# Side-chain substitutions in a minibinder against an XRE family regulator

The target is a bacterial XRE family transcriptional regulator, or one domain of it.

Target sequence: MYEEFTQNRIAQLRTQRKVSAREMSLSLGQNDTYINKIENHKALPSLQGLFYICDYLRITPQEFFDEGTENPMVLKELIADLKRLDGDALSSVASVVKELLRKK

Starting binder sequence: DEELFGLVSPDMSNEEILERLRELFRRYPDDPDRARDLFARLMGLPPGSEPAEFLYRLYVEYFEEEERRAAARR

Computed backbone of the complex, before any changes:
């Protein structure tokens, strides 16, 4: 159920960071096959392991499990930048977003 | 109670989160429905949602294993 989602989500988010499974494993203080085993559905992280993975990815568990957000790391950064815009600039960005969504 | 079990924030370290969860695990041994609800709120997940229930199972397994290890040392 959510076991496969968790394993696949780790692979998705790692790939978006452009980090190898080996490098991520070592950064988490684990053996160098740790992430690869999870991504190949051979293991599931413990609760503590999942929290360290989320911390590495700089997202919350809520963002990790949010299936509707393909790239939560980019979205989080974009939101932080949008909060710094004045109202006119923000309206301009909103218009561009609406145009991009219309072309779908 | 809210001070101890307030919503997990992005600024909390994983160790702080685990300590809050350890306190929750100890506090409601006879009220699992309250424990589930508070757990979901701490993690920022909708209570009763599939992700909240999955993460709750990991949480119970983690702290039950911790208790077994502590007991084995006696």
């Amino acid at each position: 159920m959510y076991e496969e989602f968790t394993q696949n989500r780790i692979a998705q988010l790692r790939t978006q960071r452009k980090v190898s499974a080996r490098e991520m494993s070592l950064s988490l203080g684990q053996n160098d096959t740790y992430i690869n085993k999870i991504e190949n559905h051979k293991a599931l992280p413990s609760l503590q392991g999942l929290f360290y993975i989320c911390d590495y990815l700089r997202i919350t568990p809520q963002e990790f499990f949010d299936e509707g957000t393909e790239n939560p790391m980019v979205l989080k950064e974009l939101i932080a930048d949008l909060k710094r815009l004045d109202g006119d600039a923000l309206s301009s960005v909103a218009s561009v977003v609406k145009e991009l969504l219309r072309k779908k | 109670d809210e001070e101890l079990f307030g919503l997990v924030s992005p600024d909390m370290s994983n160790e702080e989160i685990l300590e809050r969860l350890r306190e929750l695990f100890r506090r409601y041994p006879d009220d699992p429905d309250r424990a589930r609800d508070l757990f979901a709120r701490l993690m920022g997940l909708p209570p009763g949602s599939e992700p909240a229930e999955f993460l709750y199972r990991l949480y119970v397994e983690y702290f039950e294993e911790e208790e077994r290890r502590a007991a084995a040392r006696r």

Every structure and binding outcome described here is computed, and none has been measured.

Step 1. The predicted effect of F63H on binding, relative to the starting design, is strongly negative. Binder F63, in helix 4, only grazes target L47, yet with the more polar histidine no reliable complex is predicted. So slight a contact does not explain so large a loss.

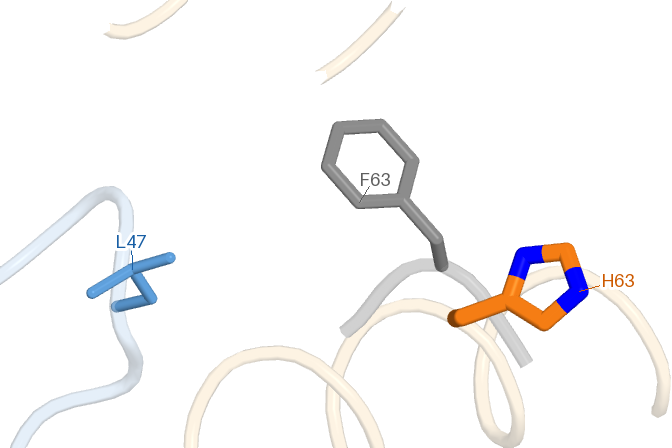
Binder F63H beside target L47, with the old side chain in gray, the new one in orange and the target residue in blue. Dashes in these pictures mark polar contacts in a single prediction; the text counts only contacts that most of the models share.

Step 2. With G44S, E50I, L58M and Y62H in place, the binder is predicted to hold the target far more loosely. Originally, the backbone of loop residue G44 hydrogen-bonds to target Q62, while in helix 4 E50 rests on target Y2, L58 on target L47, and Y62 on target L47 and Q48. The variant cannot be placed with confidence, and no single substitution can be blamed.

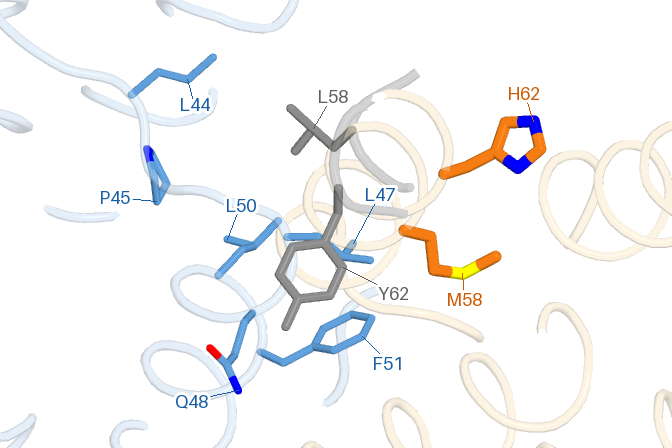
L58M and Y62H, laid onto the earlier design's pose, with target L44, P45, L47, Q48, L50 and F51.

Step 3. The M43Q variant is built from the current lead, still the starting design, and is predicted to be much the weaker binder. Binder M43, in helix 3, lies against target F51 and P61. Glutamine has a similar reach but ends in a polar amide, which probably suits these nonpolar rings poorly. No dependable binding mode remains.

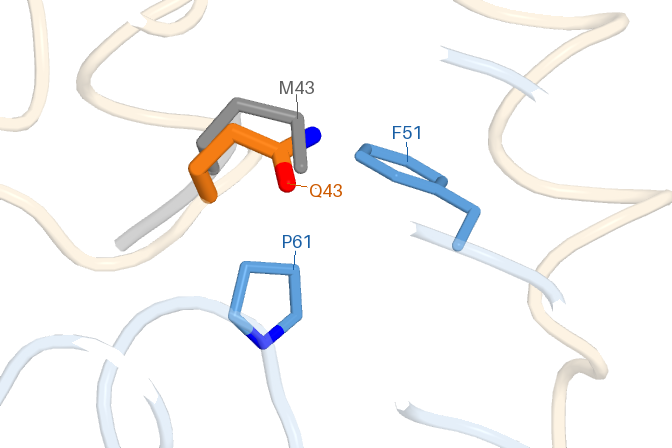
M43Q with target F51 and P61.

Step 4. Under evaluation are N14S, L58W, Y62L and F63W, and the result is modelled as a far looser binder than the current lead. Binder N14, in helix 2, originally meets target F51 and Y52, and the other three residues surround target L47. Two bulky tryptophans may crowd that leucine, but without a trustworthy complex this remains conjecture.

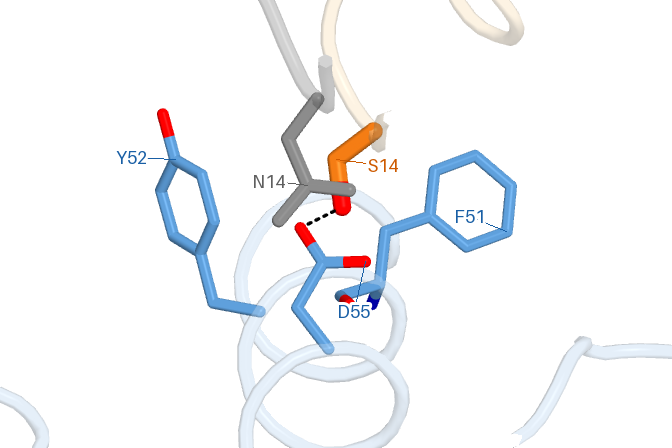
N14S with target F51, Y52 and D55.

Step 5. Modelling suggests that L7A, P51I, L58I and Y59F together severely hinder recognition of the target. In the current lead, P51 sits against target Y2 and F65, binder L58 and Y59 touch target L47, and L7 in helix 1 has no lasting target contact. The variant finds no convincing orientation. All the new side chains are nonpolar, so hydrophobic character alone appears insufficient.

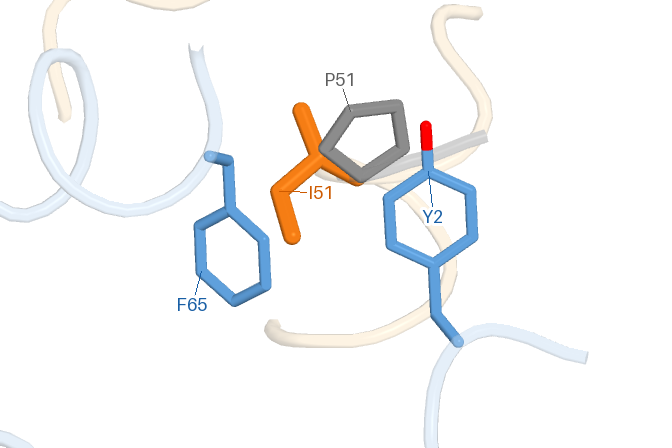
P51I, laid onto the earlier design's pose, with target Y2 and F65.

Step 6. Once L18V, E50I, F54Y and L55I are made, the predicted interaction is badly undermined, leaving no well-defined complex. In the current lead, L18 contacts target Q48 and F51, E50 meets target Y2, and L55 meets target L47 and F65. Binder F54 nestles among target Y2, E3, T6, L44 and F65. Replacing leucines with β-branched residues, or adding a hydroxyl to that ring, could spoil the fit, but these effects cannot be separated.

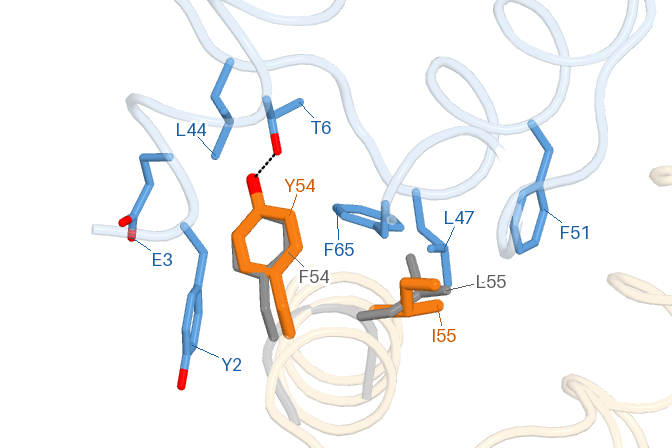
F54Y and L55I with target Y2, E3, T6, L44, L47, F51 and F65.

Step 7. The computed effect of N14R on binding is roughly neutral. Asparagine touches target F51 and Y52, whereas arginine keeps Y52, gives up F51 and forms a salt bridge with target D55. The new charge pair may simply offset the lost packing. The substitution is not kept.

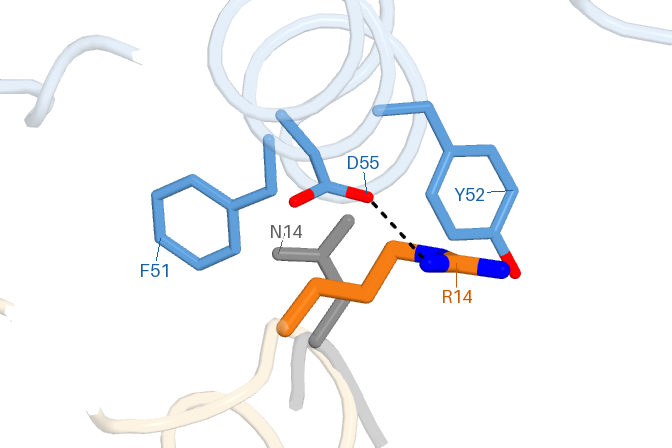
N14R with target F51, Y52 and D55.

Step 8. With N14P in place, the binder is predicted to hold the target more tightly. Proline retains the contacts with target F51 and Y52 and adds one with target D55. Nearby, binder E15 now leans on target Y52 and hydrogen-bonds to it, and binder L18 reaches target L47, although binder M43 loses target P61. Proline's compact ring suits aromatic faces and is well tolerated near the start of a helix, so it may seat helix 2 more snugly. This variant becomes the current lead.

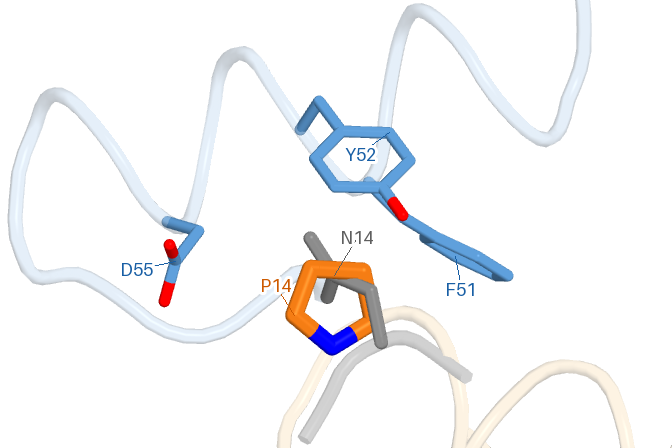
N14P with target F51, Y52 and D55.

Step 9. A variant carrying E3A, M43Q, Y56F and Y59F is built from the current lead and is predicted to be much the weaker binder. Binder positions 3 and 56 make no regular target contact before or after, and F59 touches target L47 as the tyrosine does. Binder Q43, however, only brushes target F51, P61 and Q62, where methionine rests firmly on F51, and binder L55 loses target L47. Given step 3, M43Q is the likeliest cause.

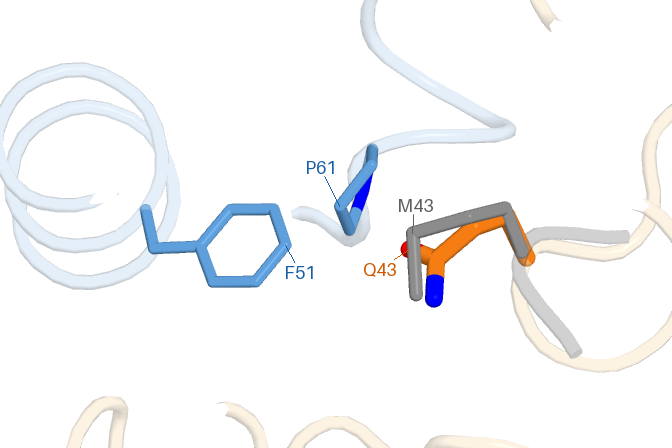
M43Q with target F51 and P61.

Step 10. Under evaluation are P10G, L45F, F54V and L55M, and the result is modelled as a looser binder than the current lead. Binder V54 keeps only target Y2 from the phenylalanine's broad set of neighbours, and G10 retains little of proline's contact with target T60. Elsewhere packing grows: binder F45 settles on target Q62 and F65, M55 trades target L47 for L50 and F51 while keeping F65, and binder M43 regains target P61. These gains seem unable to repay the losses, of which the ring at position 54 is plausibly the greatest.

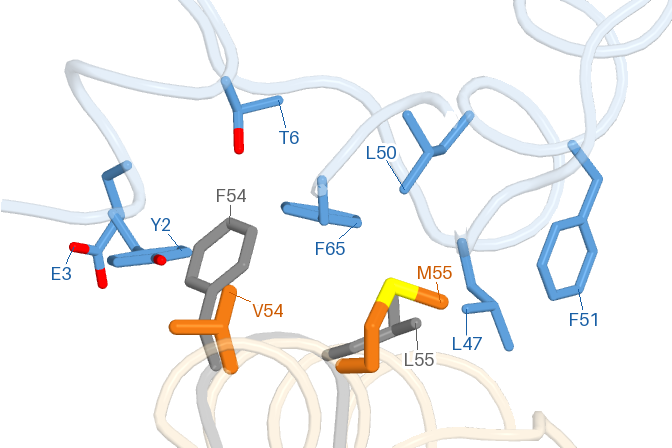
F54V and L55M with target Y2, E3, T6, L47, L50, F51 and F65.

Step 11. Modelling suggests that E15Y, E50I, F54Y and F63D together severely hinder recognition. Binder Y15 loses both the hydrogen bond and the packing with target Y52, while I50 still meets target Y2. Binder Y54 keeps target Y2, E3 and F65 but loses T6 and L44. Binder D63, L18 and L55 all part from target L47, and binder Y62 from target Q48. A carboxylate is probably unwelcome near that leucine, but the damage is too widespread to assign to one substitution.

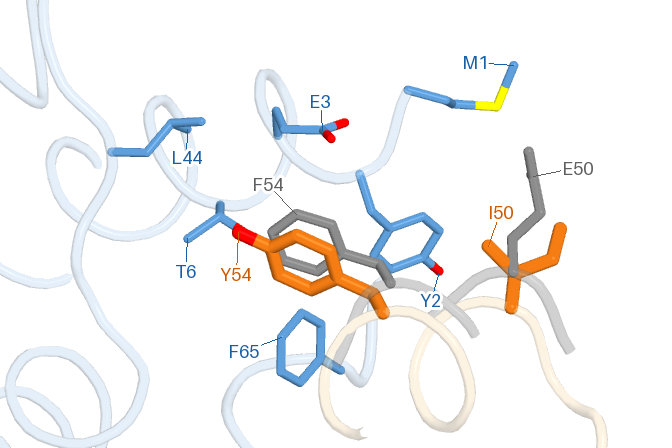
F54Y and E50I with target M1, Y2, E3, T6, L44 and F65.

Step 12. Once Y56F is made, the predicted interaction is preserved much as in the current lead. Neither ring has a stable target contact, so the hydroxyl appears dispensable, and binder F54 slips from target L44 at no evident cost. This also makes Y56F an unlikely culprit in step 9. The current lead keeps its tyrosine.

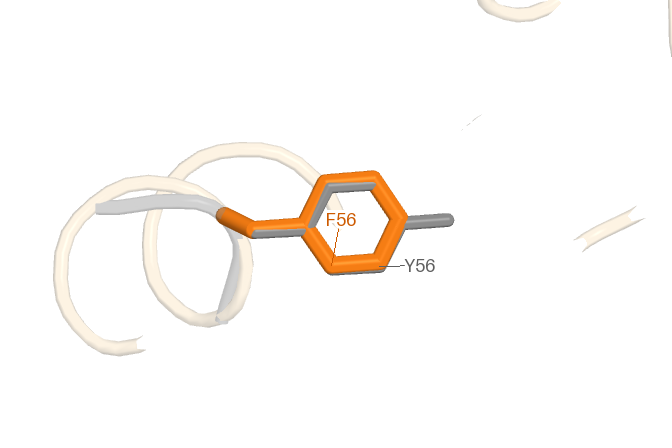
Y56F, with no target residue close enough to be drawn.

Step 13. The predicted effect of M43Q, now made alone in the P14 background, is strongly negative. Methionine's contact with target F51 gives way to a complex that cannot be reliably modelled. The agreement with step 3 suggests that this site needs nonpolar packing even with the added contacts of helix 2.

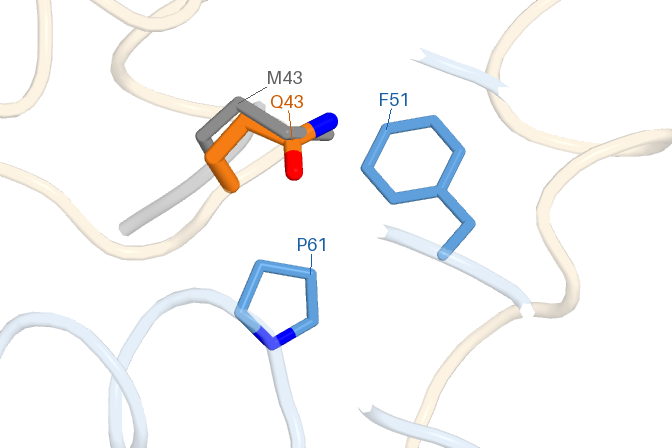
M43Q, laid onto the earlier design's pose, with target F51 and P61.

Step 14. With P51Y in place, the binder is predicted to hold the target more loosely. Tyrosine touches target Y2 and F65 just as proline does, and binder M43 even regains target P61, so the contacts do not account for the decline. Proline may help shape the start of helix 4 in a way that tyrosine cannot.

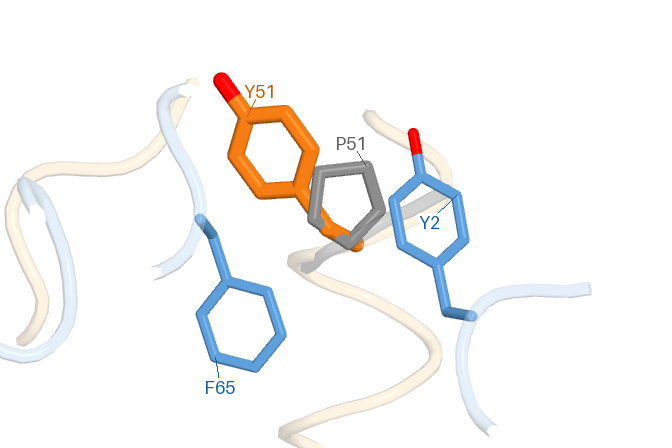
P51Y with target Y2 and F65.

Step 15. A variant carrying I17R, P29K, F39L and E50K is built from the current lead and is predicted to be the stronger binder. In helix 2, R17 keeps isoleucine's contact with target F51 and extends to target P61, presumably through its longer side chain. Binder K50 rests on target Y2 as glutamate does, and binder positions 29 and 39 remain without lasting target contacts. Target L47 gains binder F63 as a partner while losing firm contact with binder L55 and Y59. The reach of R17 is an attractive explanation, but it is not isolated. All four substitutions pass into the current lead.

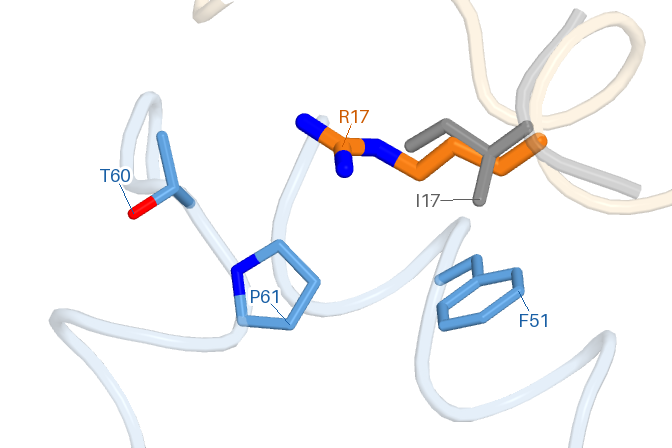
I17R with target F51, T60 and P61.

Step 16. Under evaluation is F25W, and the result is modelled as about as tight a binder as the current lead. This helix 2 position has no persistent target contact with either ring. Binder F63 loses its packing against target L47 with little apparent consequence, and the substitution is not carried forward.

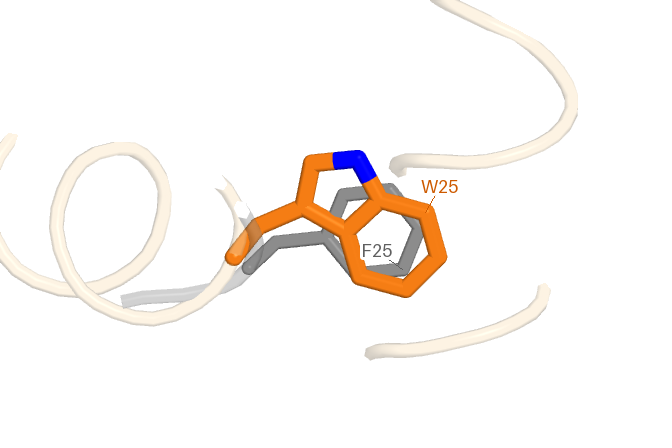
F25W, with no target residue close enough to be drawn.

Step 17. Modelling suggests that P14N, P51I, Y59F and E61A together severely hinder recognition. The restored N14 touches target F51 and Y52 and hydrogen-bonds to target D55, but binder E15 loses its hold on target Y52, and binder R17 loses target P61. The other sites look unchanged: binder I51 meets target Y2 and F65, F59 grazes target L47, and A61 has no steady partner on the target. The loss at E15 mirrors step 8 and implicates P14N, although removing the proline at position 51 may also contribute.

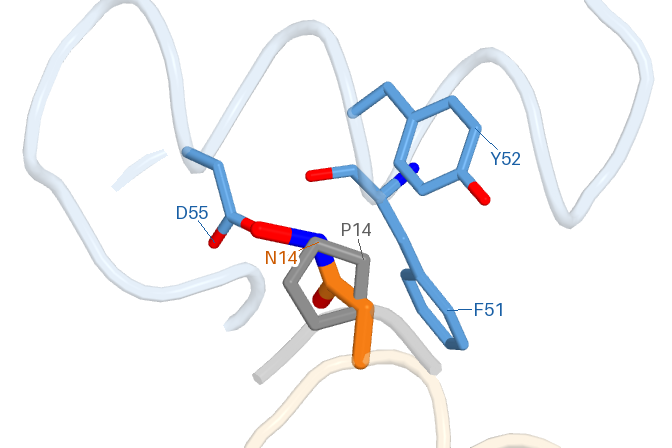
P14N with target F51, Y52 and D55.

Step 18. Once S9P is made, the predicted interaction is essentially preserved. Neither serine nor proline at this binder loop position engages the target consistently, and any stiffening of the loop brings no evident benefit. The substitution is not kept.

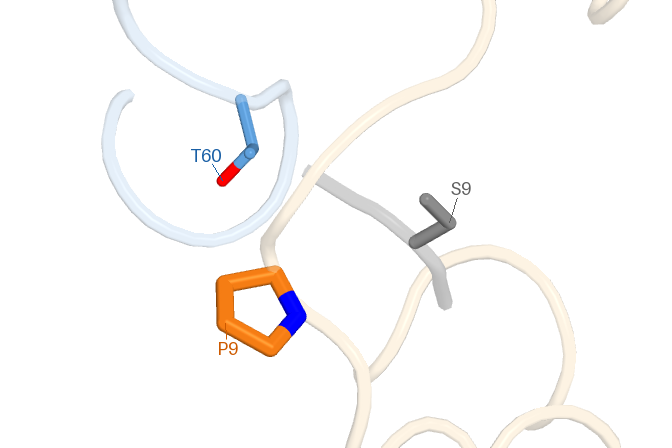
S9P, with the old binder laid onto the new pose and target T60 drawn.

The best design overall is that of step 15, which carries N14P, I17R, P29K, F39L and E50K. It is predicted to bind far better than the starting design, and its interface is modelled with confidence.

Final binder sequence: DEELFGLVSPDMSPEERLERLRELFRRYKDDPDRARDLLARLMGLPPGSKPAEFLYRLYVEYFEEEERRAAARR

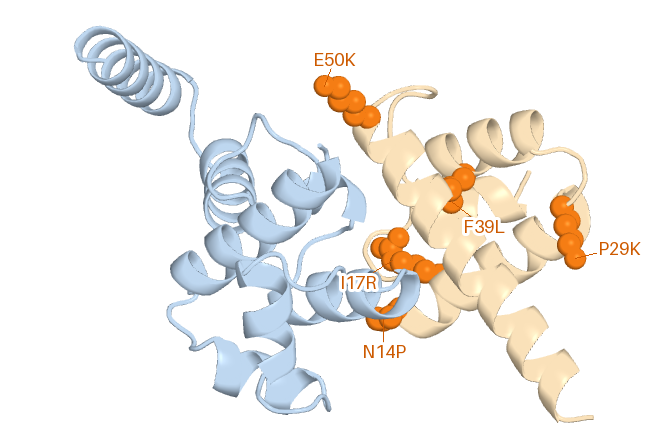
The whole final complex, with the target in pale blue, the binder in pale orange and the side chains that differ from the start as orange spheres.

The predictions favor a binder that covers the target's largely nonpolar surface with closely fitting side chains. Around target F51, Y52 and P61, they favor proline at binder position 14, the only substitution to help on its own, with E15 hydrogen-bonding to target Y52. Binder L18, L21 and M43 supply nonpolar packing on target F51, and the long R17 reaches target P61, though its benefit is seen only in combination.

Along helix 4, the favored binder sets P51 against target Y2 and F65, and F54 among target Y2, E3, T6, L44 and F65. It surrounds target L47 with L58 and the aromatic Y62 and F63. A salt bridge from binder R57 to target E3 and a backbone hydrogen bond from binder G44 to target Q62 complete the interface, although neither is tested alone.

The clearest things to avoid in the binder are glutamine at 43, histidine at 63 and tyrosine at 51, each of which lowers predicted binding by itself. Replacements of F54, L55, L58 and Y62 also fare poorly, but only as members of groups. Single substitutions at positions 9, 25 and 56, outside the steady contacts, change little, as does trading packing for a salt bridge at position 14.